Mutating a nanobody against a Burkholderiaceae peptidase

The target is a peptidase from Burkholderiaceae, or possibly one domain of it. The site is a patchwork of strands, loops and helical segments that offers both polar and hydrophobic groups.

Target sequence: MSVRQLCAAVALILAAGLSNAQGGTSEARLSPAGFAGRWVVTDVVAYSTISAGIPEAKRILGQVLTISPKGIEFSNQNCTPHDGFLVSEVDSAAKLKELYDVYPPDVGLPARTTLLDSANCTAVFRMADNRIAFGWNGVMVRAMREK

The binder is a 126-residue nanobody, numbered sequentially rather than by an antibody scheme.

Starting sequence: EVQLQASGGGLVQAGGSLRLSCAASGRTISTYVMAWFRQAPGKEREFVTAIIGGTDSTSYTDSVKGRFTISRDNAKNTVYLEMNSLKPEDTAVYYCATREFSGSYYLDDEKAYDYWGQGTQVTVSS

Initially, the binder's CDR2 loop lies against target residues I50 to A52, while CDR3 reaches the regions around target Q77, Y100, T122 and N137. Each candidate mutates the best design so far and is compared with it. All structures and outcomes here are computed, and none has been confirmed by experiment.

Once F101L is introduced in CDR3, the predicted interaction with the target weakens. The phenylalanine lies against target I72, Q77, N78, C79, C121 and W136, whereas the leucine variant cannot be placed reliably. This pocket seems to need more than a hydrophobic side chain, perhaps a broad, flat ring. F101 stays.

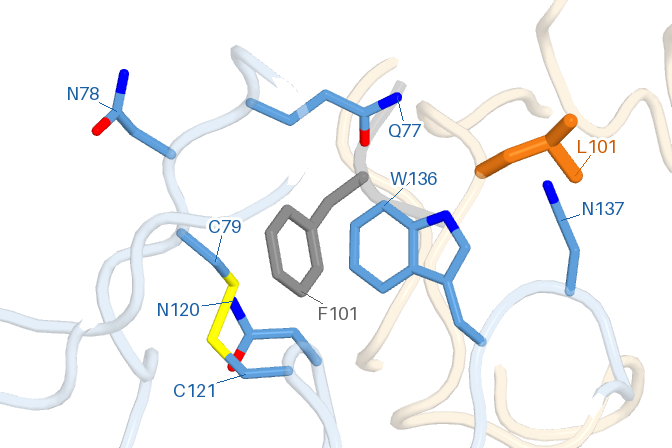
F101L laid onto the earlier pose near target Q77, C79, C121 and W136, with the old side chain gray, the new one orange and target residues blue. Each close-up shows one of several predicted models, with close polar atoms joined by dashes; some don't hold up in repeat predictions, and the text doesn't count them.

For the D114V variant, also in CDR3, predicted binding improves. The aspartate's hydrogen bond to target H82 disappears, and valine finds no lasting partner. However, the binder shifts: its F101 reaches target T122 and its S104 backbone bonds to target Y100, although its Y105 loses that tyrosine. The benefit is probably indirect, and V114 is carried forward.

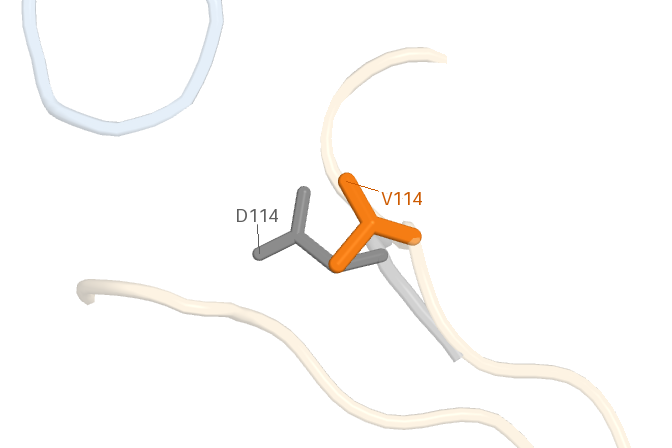
D114V, with the old binder laid onto the new pose and no target residue close enough to draw.

Binding after T55S in CDR2 is predicted to improve. Threonine rests against target R59, while the smaller serine meets target A52 in another shifted pose. Binder T31 and G53 gain hydrogen bonds to target Q77 and N137, and binder S104 trades its backbone bond with target Y100 for one with C121. Losing a methyl group may let the loops settle differently. S55 is kept.

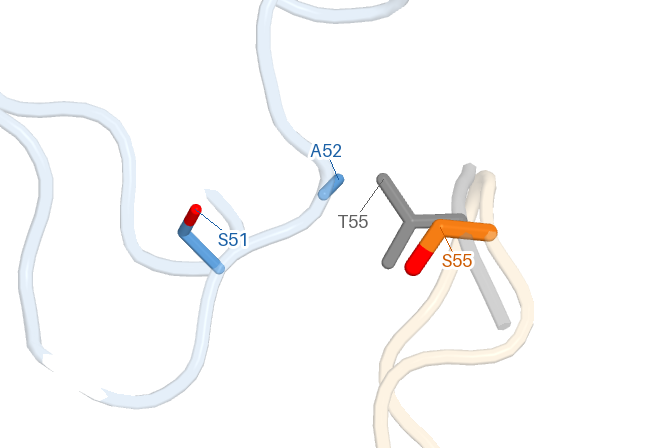
T55S near target S51 and A52, with the old binder laid onto the new pose.

Judged against the best design so far, I52T in CDR2 with Y106A in CDR3 confers better predicted binding. Threonine retains only target N137 from isoleucine's wider contacts. Alanine gives up tyrosine's hold on target E98, but pairs backbones with target L99 and touches Y100. As the pose moves, binder F47, S55 and S59 engage target I50, E56 and S51, while some previous bonds go. Smaller side chains may allow a closer fit, but neither mutation can be credited alone. Both are kept.

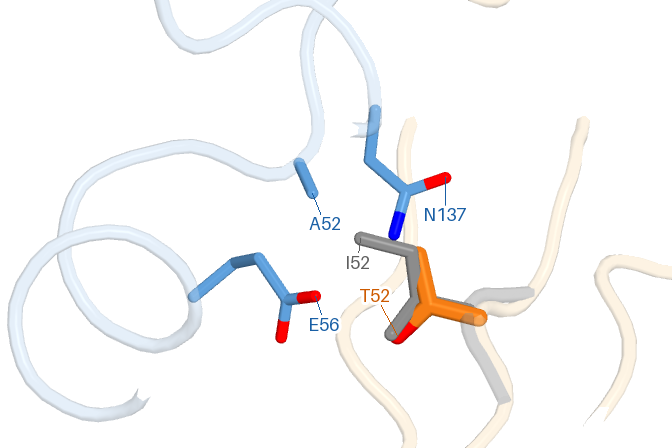
I52T near target A52, E56 and N137, with the old binder laid onto the new pose.

Put simply, T31I in CDR1 is expected to make the binder stick less tightly. Its backbone bond to target Q77 survives, but binder S102 loses bonds to target Q77 and N137, and binder G103 loses one to Y100. The larger, nonpolar side chain may disturb CDR3 indirectly. T31 stays.

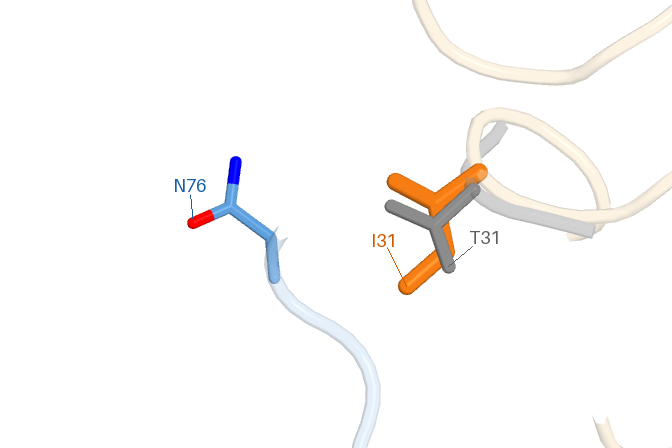
T31I beside target N76.

Pairing V33T in CDR1 with D108S in CDR3 brings a loss in predicted binding. Valine only grazes target N137, whereas threonine hydrogen-bonds to it, and position 108 touches target I50 either way. These contacts do not explain the decline, and the pair is dropped.

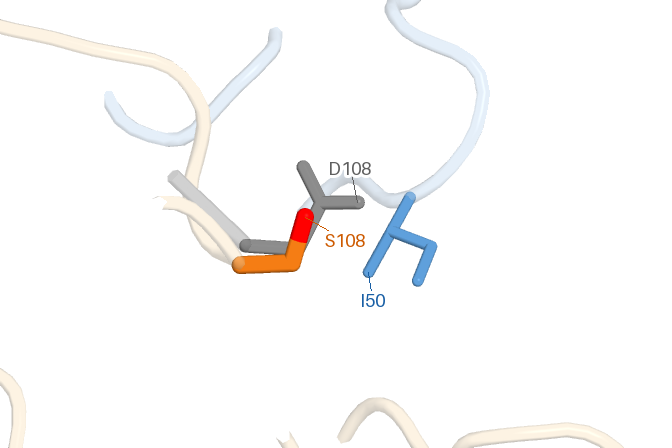
D108S beside target I50.

Once G54D enters CDR2, the modelled interaction weakens. Glycine just brushes target R59, and aspartate brushes R59 and N76 without forming a salt bridge. The loop may lose useful flexibility while gaining a charge with no firm partner. G54 stays.

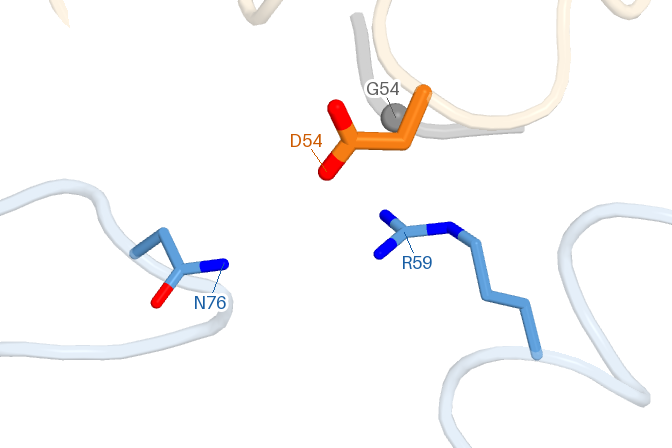
G54D near target R59 and N76.

For the S104R variant in CDR3, computed binding improves. Serine bonds to the backbone of target C121. Arginine instead forms a salt bridge with target D117, bonds to the S118 backbone and lies along A119 and T122. Its reach and positive charge probably outweigh the lost bonds, including one from binder S102 to target Q77. R104 is carried forward.

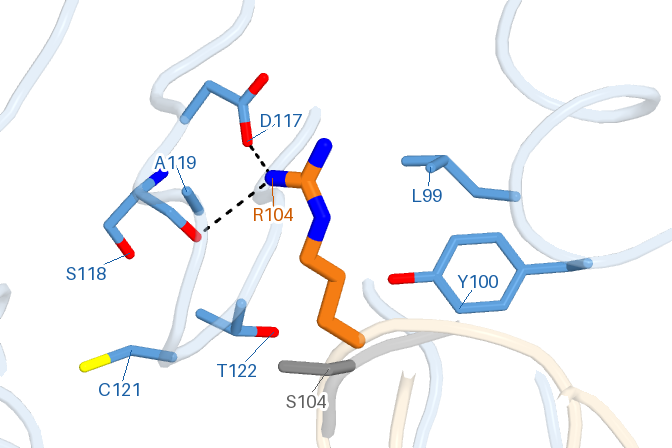
S104R among target D117, S118, A119, C121 and T122.

Binding after S102Y in CDR3 is predicted to deteriorate sharply. Serine sits against target W136 and hydrogen-bonds to Q77 and N137, largely through its backbone. Tyrosine merely touches Q77. Its ring is probably too bulky to let the backbone approach those partners, and S102 stays.

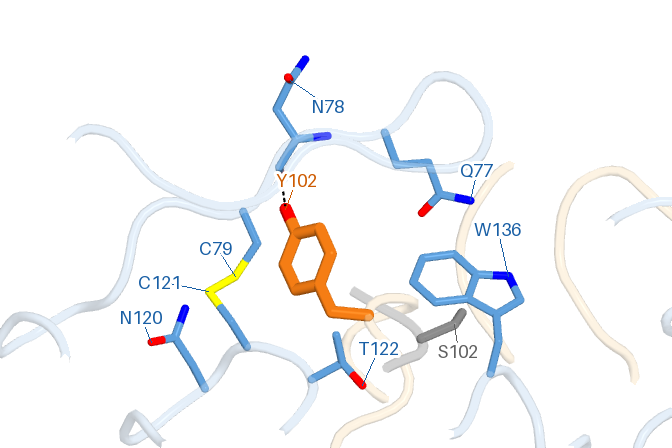
S102Y near target Q77, C79, C121 and W136.

Judged against the best design so far, F101K with S102A confers much poorer predicted binding. No reliable pose emerges, leaving no trustworthy contacts to compare. A charge in the phenylalanine's pocket is a plausible cause, but alanine also removes the hydroxyl that bonds to target N137, so the effects cannot be separated. Neither is kept.

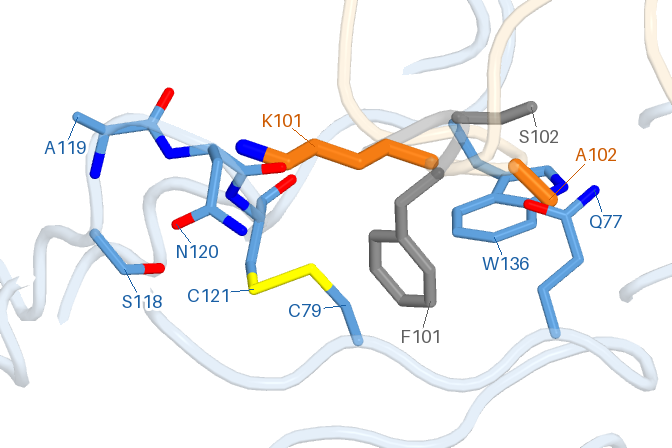
F101K and S102A laid onto the earlier pose near target Q77, C79, C121 and W136.

In plain terms, S102D is expected to leave the binder sticking about as tightly as before. Aspartate preserves both backbone bonds, while its side chain bonds to target Q77 rather than N137. Binder E100 gains bonds to target H82 and N120, and binder R104 loses contact with target T122. A compact polar residue seems to fit, with gains and losses balancing. The best design so far is unchanged.

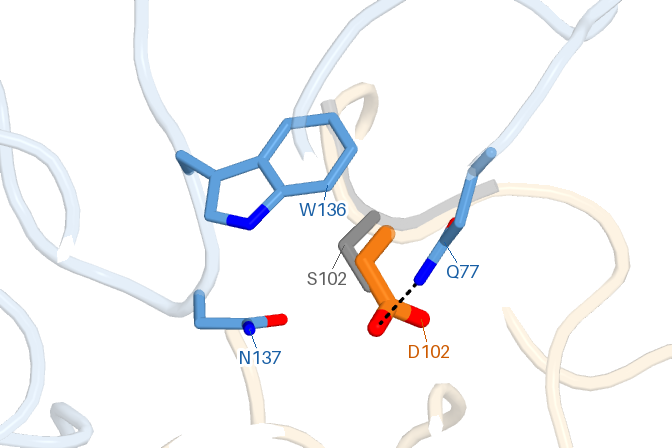
S102D with target Q77, W136 and N137.

R104W brings a large loss in predicted binding. Tryptophan touches target T122 and makes a backbone bond to Y100, but the D117 salt bridge and S118 bond vanish, as do binder T31's and S57's bonds to the target. A rigid, neutral ring apparently cannot replace a flexible, charged chain here. R104 stays.

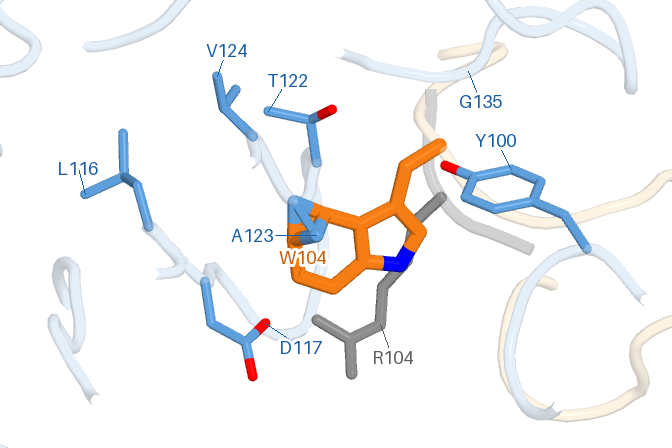
R104W near target Y100, D117, T122 and A123.

Once T52G and R104S are introduced together, the predicted interaction weakens greatly. Glycine loses threonine's contact with target N137, and serine bonds to the target backbone at N120 and C121 in place of the salt bridge. Binder S55 and S57 also lose hydrogen bonds. Undoing S104R probably contributes, though glycine's share is unknown. Both are discarded.

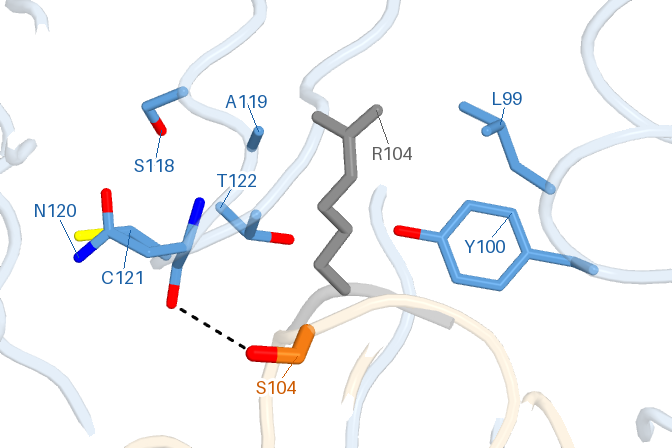
R104S near target S118, N120, C121 and T122.

For the variant combining V33T and S102D, predicted binding improves. Threonine adds a hydrogen bond to target N137 that valine cannot make, and aspartate's side chain now bonds to both Q77 and N137, with its backbone bonds intact. Binder E100 also bonds to target N120. Since S102D alone changes little and V33T loses ground when paired with D108S, threonine's benefit may depend on its companion. Both mutations are carried forward.

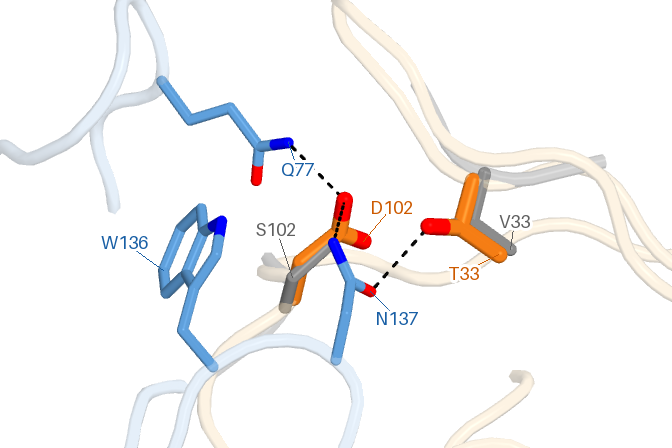
S102D and V33T with target Q77, W136 and N137.

Binding after G103F in CDR3 is predicted to fall steeply. Glycine's backbone bonds to target Y100 and T122. Phenylalanine keeps only the first bond and pushes in among target L65, I72, F74, T122, F134 and W136, while binder E100, F101 and D102 each lose a contact. Despite the hydrophobic surroundings, the ring probably crowds the loop out of position. G103 stays.

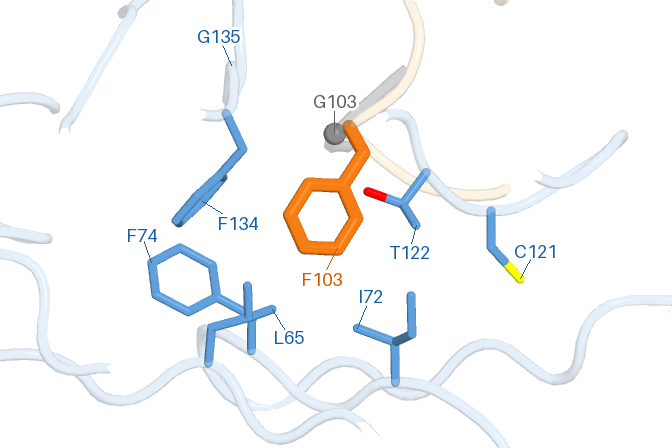
G103F among target L65, I72, F74, T122 and F134.

Compared with the best design so far, R104K confers about the same predicted binding. Lysine keeps the salt bridge to target D117 and the bond to S118, and exchanges contact with A119 for L99. This suggests that length and positive charge matter more than arginine's particular head group. R104 is retained.

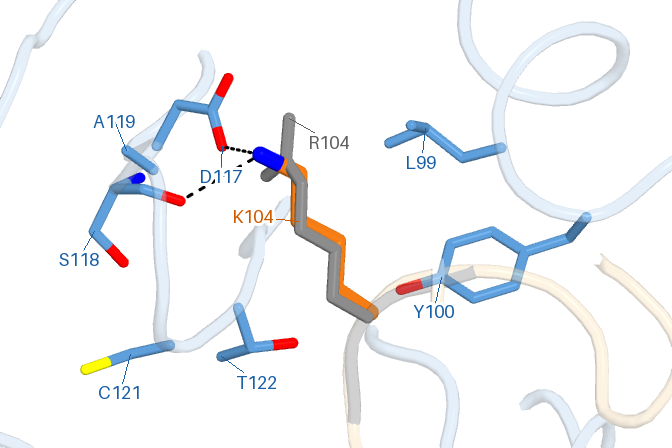
R104K near target L99, D117, S118 and T122.

The best design overall carries V33T, I52T, T55S, S102D, S104R, Y106A and D114V. Its modelled interface is confident, and its predicted binding is far better than the starting nanobody's.

Final sequence: EVQLQASGGGLVQAGGSLRLSCAASGRTISTYTMAWFRQAPGKEREFVTAITGGSDSTSYTDSVKGRFTISRDNAKNTVYLEMNSLKPEDTAVYYCATREFDGRYALDDEKAYVYWGQGTQVTVSS

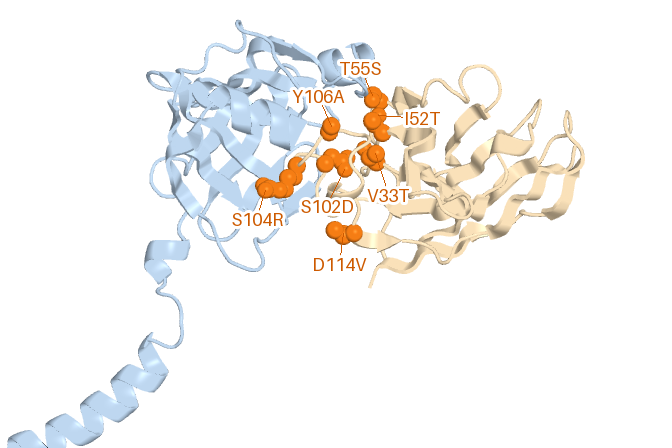
The final complex, with the target pale blue, the binder pale orange and side chains that differ from the start shown as orange spheres.

For this target, the predictions favor an interface centered on binder positions 101 to 104. They favor phenylalanine at 101, in the pocket by target C79, C121 and W136, and serine or aspartate at 102, bonding to target Q77 and N137. Glycine at 103 keeps the backbone close to target Y100 and T122, and arginine or lysine at 104 reaches target D117.

Around this core, they favor threonine at 33 alongside D102, serine at 55, threonine at 52 together with alanine at 106, and valine at 114, which has no steady contact of its own. They disfavor leucine at 101, aromatic rings at 102 to 104, isoleucine at 31 and aspartate at 54. Above all, they favor side chains that leave CDR3's backbone hydrogen bonds intact, even over bulkier ones that touch more of the target.